# Mutating a nanobody against ribosomal protein uL10

The target is large ribosomal subunit protein uL10 from the Parcubacteria group: MAITKAKKGEILAKLDEGLKKAETIVFVNFHGLQVGEATAFRKKLRESGVSYYVAKKTLVKRALESLGIKGTQPSFEGELGLAWSGDPIASAKGVYEFAKLYKEKIALLGGVYQGLYMSKEEINDLAAIPSREILLGQFVGMLNESIAKVVRVVDMKAKQMA

The starting nanobody, numbered sequentially along its chain, is: QVQLQESGGGLVQAGGSLRLSCAASGSITSSNLVGWYRQAPGKQREFVAISYRGSTSYAGSVKGRFTISRDNAKNTVYLQMNSLEPEDTAVYYCNVRIDRQNYWGQGTQVTVSA

Predicted complex (target, then binder):
């Protein structure tokens, strides 16, 4: 049974209301997620304050057209999810971190950042901002290596990382 | 390989202003994501501001008071901090993403007294 015209209108109105408030929207491609994996993904995003909705690409395109977004819309394929947030990085980071756990099942296709379409590569740059844990690990690891060979000069100028 | 050097931190009274600078040893273009983060004692590091592809974004707690800017010719990123509050006290870190790698400075202390 196809979704009624009234039901499509309700979905579009909800998407429009949420997406127009979003600073960053992420287009999520997923494939082969098991029910438990999909549940964990939605829960993780919700805990990070990120809204998530799966819709057919034609409905997504309609919702996005009403928002006046500039630039080139990325190609949509397969099953399509939208993750969005009022925070500039939360949606991209949340999807990215989960995609690392399920590499071939979840991918970022692109997104919208402050009214501009972002390519897959661009949204991944925004998503890859290091977490607090990654920063600590990088820092500690370099200190340990440097103590064994400070030299390397922690390298007096410290290393290239610093 | 890029090295970042923050400067401009210090002690300031509430309501005051500071301008942080971050000089990079390598080239920065508008396509490179740059940003500022901060960490107060006992707290998690938090996002402050980013500049990316001609747009800027701010944490809600600093919006309207802080401005990120960049001078790509000088390979320098700035954070202008106005109307400072004691809650802004933290070590501030500069971040630049180049060739899919993140580079960080060692941080500069900002202390805002009542």
């Amino acid at each position: 049974m196809a979704i009624t015209k009234a039901k499509k209108g309700e979905i579009l109105a909800k998407l429009d209301e949420g997406l127009k408030k979003a600073e960053t929207i992420v287009f999520v491609n997923f494939h082969g997620l098991q029910v438990g994996e999909a549940t964990a993904f939605r829960k993780k995003l919700r805990e990070s304050g990120v809204s998530y909705y799966v819709a057919k690409k034609t409905l997504v395109k309609r919702a996005l057209e009403s928002l006046g977004i500039k630039g080139t819309q990325p190609s949509f394929e397969g099953e399509l999810g939208l993750a969005w947030s009022g925070d500039p990085i939360a949606s991209a980071k949340g999807v990215y971190e989960f995609a690392k756990l399920y590499k071939e099942k979840i991918a970022l296709l692109g997104g919208v950042y402050q009214g501009l379409y972002m390519s897959k590569e661009e949204i991944n740059d925004l998503a890859a901002i290091p977490s607090r844990e990654i920063l600590l690990g990088q820092f500690v690891g370099m200190l340990n290596e440097s103590i064994a060979k400070v030299v390397r000069v922690v390298d007096m100028k410290a290393k290239q990382m610093a | 390989q890029v090295q970042l050097q923050e400067s401009g931190g210090g002690l300031v009274q509430a309501g005051g202003s500071l301008r942080l600078s971050c000089a990079a040893s390598g080239s920065i273009t508008s396509s490179n994501l740059v940003g500022w983060y901060r960490q107060a004692p006992g707290k998690q590091r938090e996002f402050v501001a980013i500049s990316y592809r001609g747009s800027t974004s701010y944490a809600g707690s600093v919006k309207g008071r802080f401005t990120i800017s960049r001078d790509n010719a000088k390979n320098t990123v700035y954070l202008q901090m106005n109307s400072l509050e004691p809650e802004d006290t933290a070590v501030y870190y500069c971040n630049v993403r180049i060739d899919r790698q993140n580079y960080w400075g060692q941080g500069t202390q900002v202390t805002v007294s009542a």

Every structure and binding outcome described here is predicted by computation rather than measured.

## Serine 57 to asparagine, isoleucine 98 to glutamate

The binder's Ser57, in CDR2, hydrogen-bonds to target Glu23, Tyr113 and Gln114 and rests against Pro88. Its Ile98, in CDR3, makes no lasting contact. What do asparagine and glutamate do here?

Result: Computed binding falls sharply, and the mutant cannot be placed reliably. Asparagine may disrupt serine's hydrogen bonds, but either mutation could be responsible.

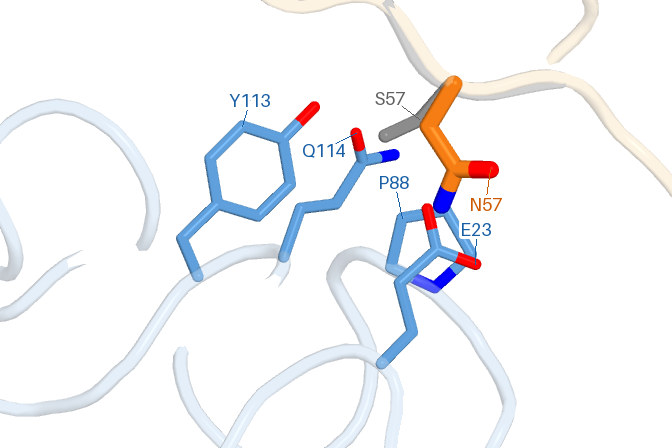
Serine 57 to asparagine, overlaid on the baseline pose, with the old side chain gray, the new one orange and target Glu23, Pro88, Tyr113 and Gln114 blue. Only one of the repeated predictions is pictured each time, with dashes for its possible hydrogen bonds; a bond that most other predictions lack is treated as absent in the text.

## Serine 55 to valine

Ser55, in the binder's CDR2, lies against target Gln114. How does the more hydrophobic valine fare?

Result: The mutant is expected to be a weaker binder. It has no dependable pose, so contacts cannot explain why. The starting design remains the baseline.

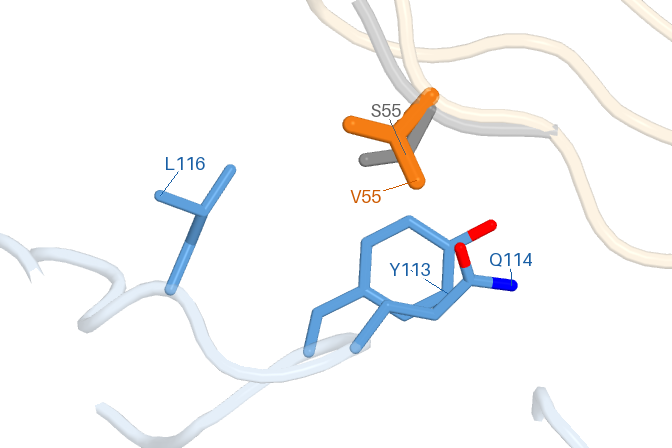
Serine 55 to valine, overlaid on the baseline pose, near target Tyr113, Gln114 and Leu116.

## Tyrosine 52 to leucine

In CDR2, Tyr52 touches target Tyr113, Met118 and Glu122, and hydrogen-bonds to Asp125 and the Glu122 backbone. What happens with leucine, which has no hydroxyl?

Result: Computed binding goes up, and this mutant becomes the baseline. Leu52 loses the hydrogen bonds but keeps the packing, while the binder shifts and its Ser31 gains a hydrogen bond to target Glu122. A smaller nonpolar side chain probably lets the loops settle better.

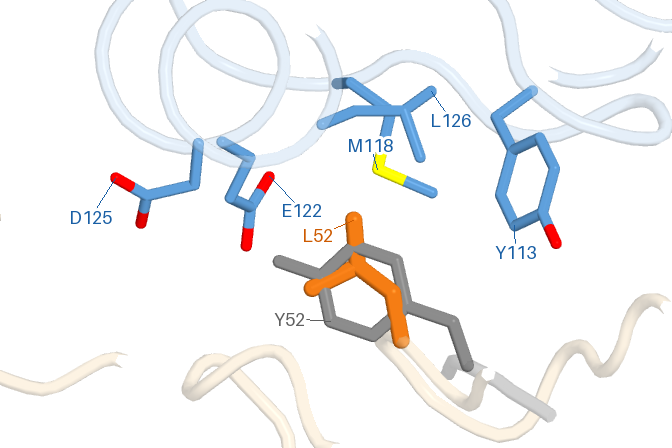
Tyrosine 52 to leucine, with target Tyr113, Met118, Glu122 and Asp125.

## Serine 55 to valine, tyrosine 58 to aspartate

Binder Ser55 now touches target Tyr113 and Gln114, while Tyr58, also in CDR2, has no steady partner. What comes of pairing valine with aspartate?

Result: The model makes this mutant far more likely to bind, and both mutations join the baseline. The pose shifts, yet Val55 has the same partners and Asp58 no steady one, so contacts leave the gain unexplained. Since valine alone was unfavorable earlier, the difference may lie in Asp58, the Leu52 background or their combination.

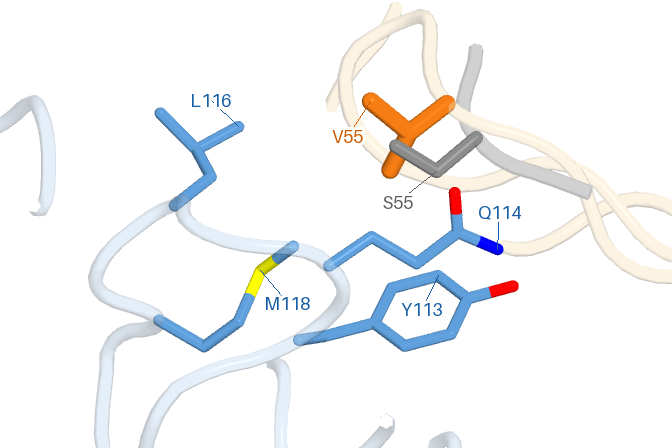
Serine 55 to valine, with target Tyr113, Gln114, Leu116 and Met118.

## Arginine 53 to leucine

Arg53 of CDR2 forms a salt bridge with target Glu122, hydrogen-bonds to the Tyr117 backbone and leans on Met118. How does leucine compare?

Result: Computed binding drops steeply, with no reliable placement. Leucine can supply neither the charge nor the side-chain hydrogen bond, which likely accounts for the loss.

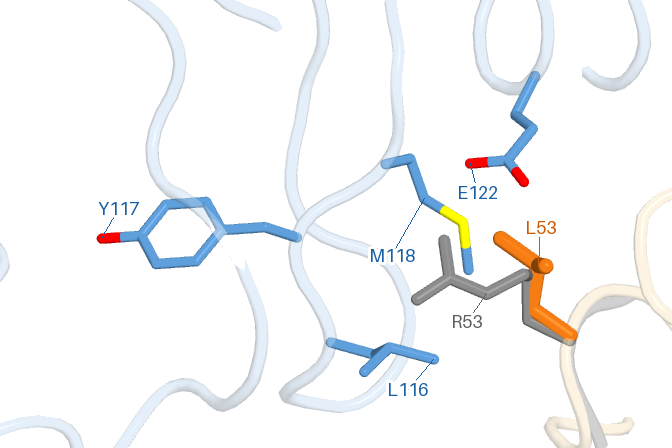
Arginine 53 to leucine, overlaid on the baseline pose, near target Tyr117, Met118 and Glu122.

## Threonine 56 to tryptophan

Thr56 of CDR2 makes a backbone hydrogen bond to target Gln114. What does a much larger side chain change?

Result: A stronger binder is expected, and Trp56 enters the baseline. The backbone bond persists and no new contact appears, so the reason is unclear.

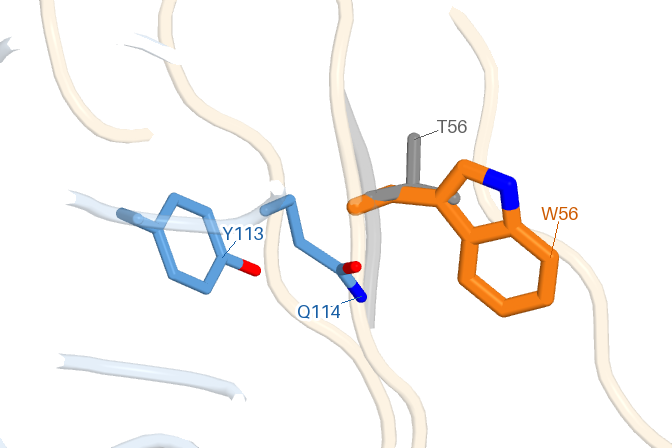
Threonine 56 to tryptophan, with target Tyr113 and Gln114.

## Leucine 52 to tyrosine

Binder Leu52 sits against target Tyr113, Met118 and Glu122. With its neighbors changed, what does restoring tyrosine do?

Result: Computed binding goes far down. Tyr52 regains its hydrogen bond to target Asp125 but leaves Tyr113. The binder also loses the bond from Ser31 to target Glu122 and the backbone bond from Ser57 to target Tyr113. The larger ring seems to cost more than its hydroxyl earns.

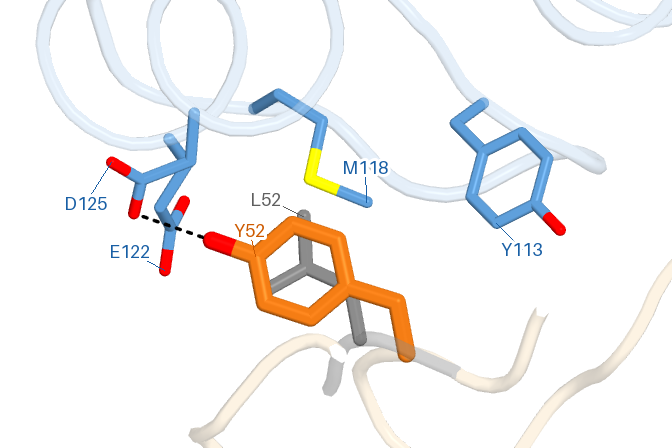
Leucine 52 to tyrosine, with target Tyr113, Met118, Glu122 and Asp125.

## Valine 55 to isoleucine, arginine 100 to histidine

Binder Val55 contacts target Tyr113, Gln114 and Leu116, and Arg100 of CDR3 grazes target Glu121 and Asp125. What follows from isoleucine and histidine?

Result: This mutant is expected to bind much more weakly. Ile55 keeps its partners and His100 brushes target Asp125, but the pose shifts. Binder Leu52 loses target Tyr113 and Glu122, and binder Ser31 loses its hydrogen bond. Isoleucine's shape or the reduced positive charge near acidic residues could be the cause.

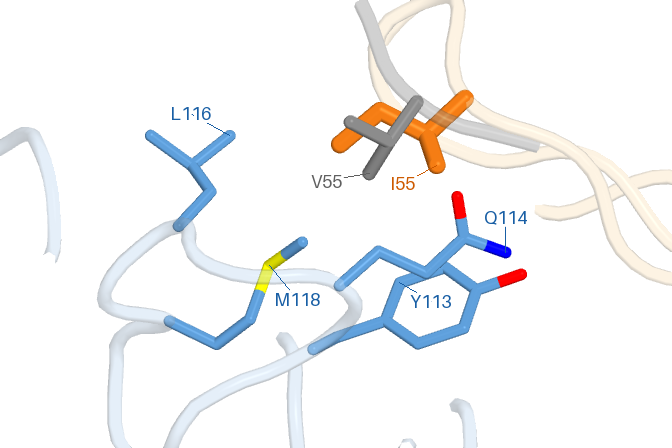
Valine 55 to isoleucine, with target Tyr113, Gln114, Leu116 and Met118.

## Leucine 52 to proline

Binder Leu52 spans target Tyr113, Met118 and Glu122. How does proline, also nonpolar, perform?

Result: By the model, binding becomes far less likely. Pro52 reaches only target Tyr113, while binder Ser31 and Leu33 lose target Glu122 and Leu126, respectively. Proline is probably too short, and its ring may constrain the loop.

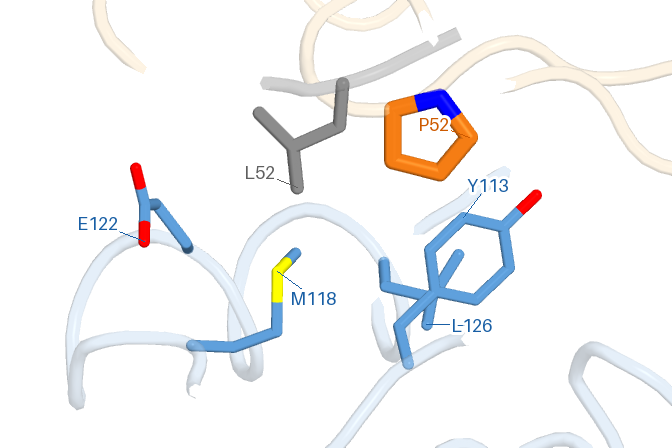
Leucine 52 to proline, with target Tyr113, Met118, Glu122 and Leu126.

## Leucine 33 to proline, arginine 100 to glutamate

Leu33 of CDR1 nestles against target Asp125, Leu126 and Ile129, while binder Arg100 skims target Glu121 and Asp125. What do proline and a charge reversal bring?

Result: There is a large fall in computed binding. Pro33 misses target Leu126, and Glu100 has no stable contact. The shifted binder gains contacts elsewhere, including a hydrogen bond from its Tyr37 to the target's Pro130 backbone. Lost hydrophobic packing and charge repulsion are both plausible causes.

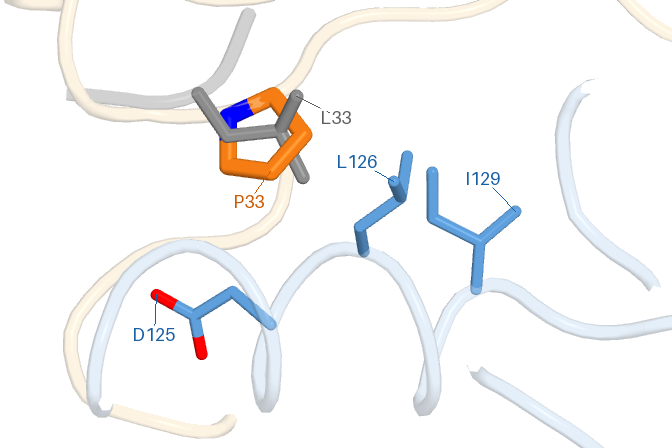
Leucine 33 to proline, with target Asp125, Leu126 and Ile129.

## Arginine 97 to glutamate

Arg97 of CDR3 forms a salt bridge with target Asp125. What if its charge is reversed?

Result: A far weaker binder is predicted. It adopts a different pose, with Glu97 just reaching target Lys157. Replacing attraction with repulsion likely disfavors the original arrangement.

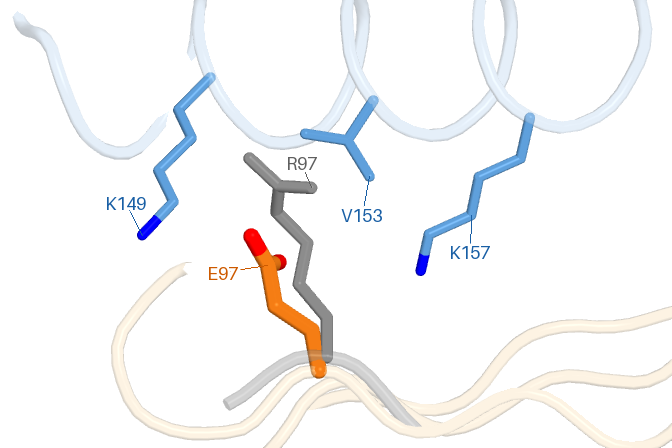
Arginine 97 to glutamate, with the baseline overlaid on the new pose, near target Lys149, Val153 and Lys157.

## Isoleucine 50 to phenylalanine, aspartate 58 to arginine

In CDR2, Ile50 meets target Ile129, and Asp58 lightly touches target Pro88. How do two larger residues fare?

Result: Computed binding decreases greatly. Phe50 adds target Tyr113 and Leu126, while Arg58 has no regular partner. As the pose shifts, binder Leu33, Leu52 and Val55 lose target Leu126, Tyr113 and Gln114, respectively. The ring may displace its neighbors, although the charge reversal could also matter.

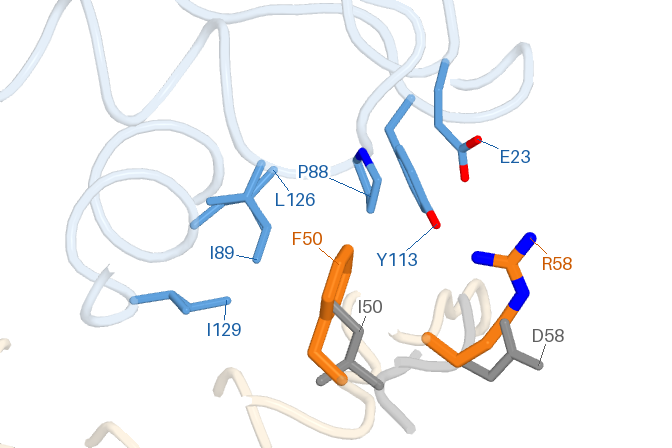
Isoleucine 50 to phenylalanine and aspartate 58 to arginine, with target Pro88, Tyr113, Leu126 and Ile129.

## Serine 57 to arginine

Binder Ser57 hydrogen-bonds to target Glu23, Tyr113 and Gln114. What does a long, positive side chain do there?

Result: The mutant is much less likely to bind, by the model. Arg57 forms a salt bridge with target Glu23 and still touches Pro88, but the pose shifts and the bonds to Tyr113 and Gln114 vanish. The charge pair apparently cannot replace serine's compact network.

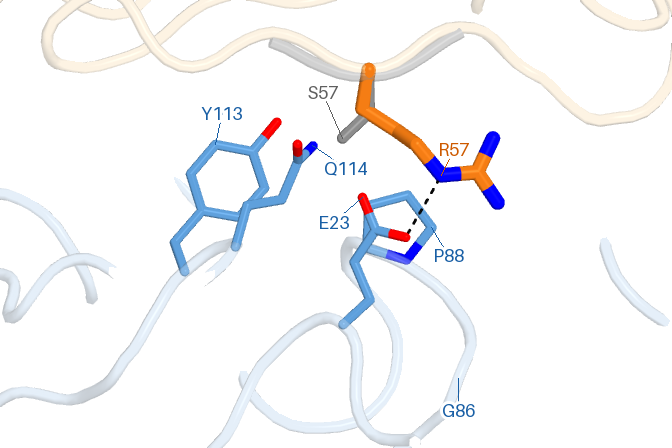
Serine 57 to arginine, with the baseline overlaid on the new pose, near target Glu23, Pro88, Tyr113 and Gln114.

## Valine 55 to leucine

Binder Val55 rests on target Tyr113, Gln114 and Leu116. What difference does the longer leucine make?

Result: Computed binding is essentially unchanged, and the baseline keeps valine. Leu55 has the same partners. Binder Arg53 gains target Leu116, while binder Leu52 and Ser57 lose packing against target Tyr113, changes that may roughly cancel.

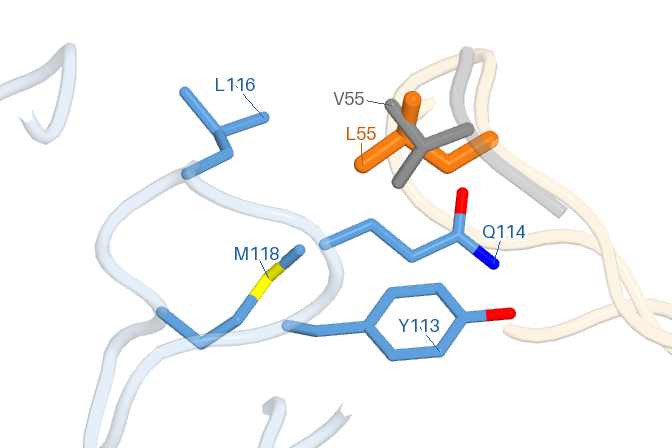
Valine 55 to leucine, with target Tyr113, Gln114, Leu116 and Met118.

## Leucine 52 to tyrosine, tryptophan 56 to threonine

Binder Leu52 contacts target Tyr113, Met118 and Glu122, and binder Trp56 has a backbone bond to target Gln114. What if both revert?

Result: Computed binding plunges, leaving no trustworthy pose. This agrees with the single mutants, which favor leucine and tryptophan at these positions.

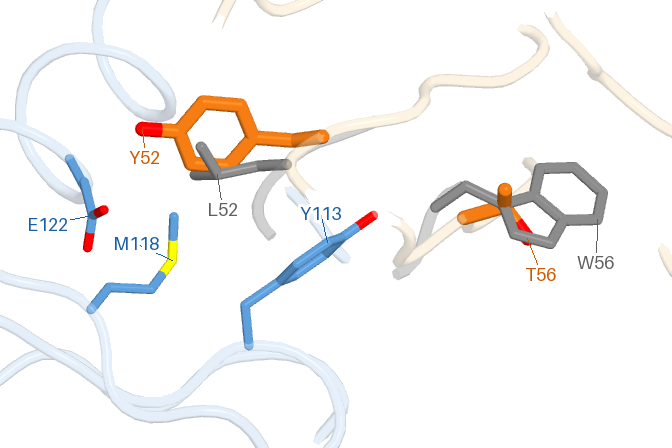
Leucine 52 to tyrosine and tryptophan 56 to threonine, with target Tyr113, Met118 and Glu122.

## Arginine 53 to histidine, arginine 100 to methionine

Binder Arg53 engages target Glu122, Met118 and the Tyr117 backbone, whereas binder Arg100 hardly reaches target Glu121 and Asp125. How do histidine and methionine compare?

Result: The expectation is a much weaker binder. His53 touches target Met118 and hydrogen-bonds to Glu122, but lacks the salt bridge and backbone bond. The pose shifts, binder Ser31 loses its hydrogen bond, and Met100 only grazes target Asp125. Lost positive charge at either position may be responsible.

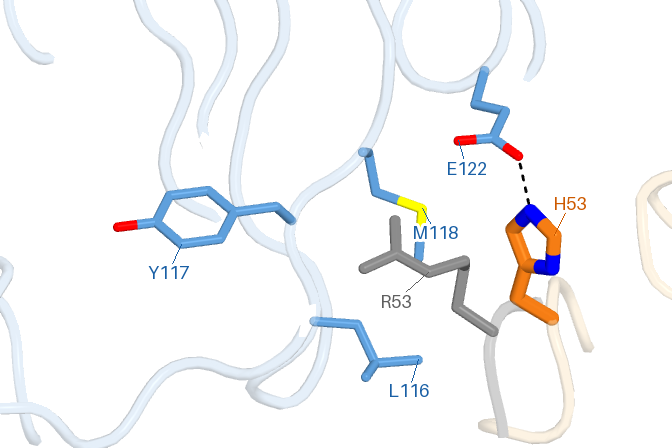
Arginine 53 to histidine, with target Leu116, Tyr117, Met118 and Glu122.

## The final design and what the target wants

The best design carries tyrosine 52 to leucine, serine 55 to valine, threonine 56 to tryptophan and tyrosine 58 to aspartate. Its interface is confidently modelled, and it is expected to be a far stronger binder than the start.

Its sequence is: QVQLQESGGGLVQAGGSLRLSCAASGSITSSNLVGWYRQAPGKQREFVAISLRGVWSDAGSVKGRFTISRDNAKNTVYLQMNSLEPEDTAVYYCNVRIDRQNYWGQGTQVTVSA

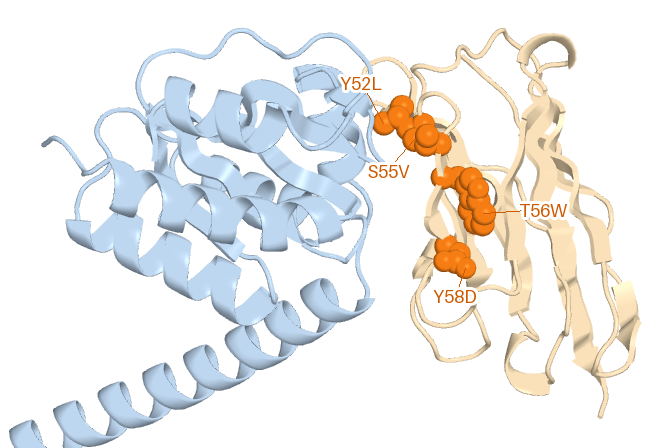
The final complex, with the target pale blue, the binder pale orange and the mutated side chains as orange spheres.

The predictions favor an interface centered on CDR2. Position 52 suits a medium nonpolar side chain, leucine, spanning target Tyr113, Met118 and Glu122. Position 57 suits a small serine that hydrogen-bonds to target Glu23, Tyr113 and Gln114. In this setting, position 55 accepts valine or leucine. Binder Trp56 is favored for no evident reason, and the contribution of Asp58 is never isolated.

The predictions also favor arginines at binder positions 53 and 97, paired with Glu122 and Asp125 on the target's helix. Aliphatic side chains at 33 and 50 cover target Leu126 and Ile129, though the evidence for them comes only from double mutants. The changes to avoid are removing those salt bridges, placing tyrosine or proline at 52, and enlarging 57. A new hydrogen bond or salt bridge can come with lower computed binding when neighboring contacts are lost.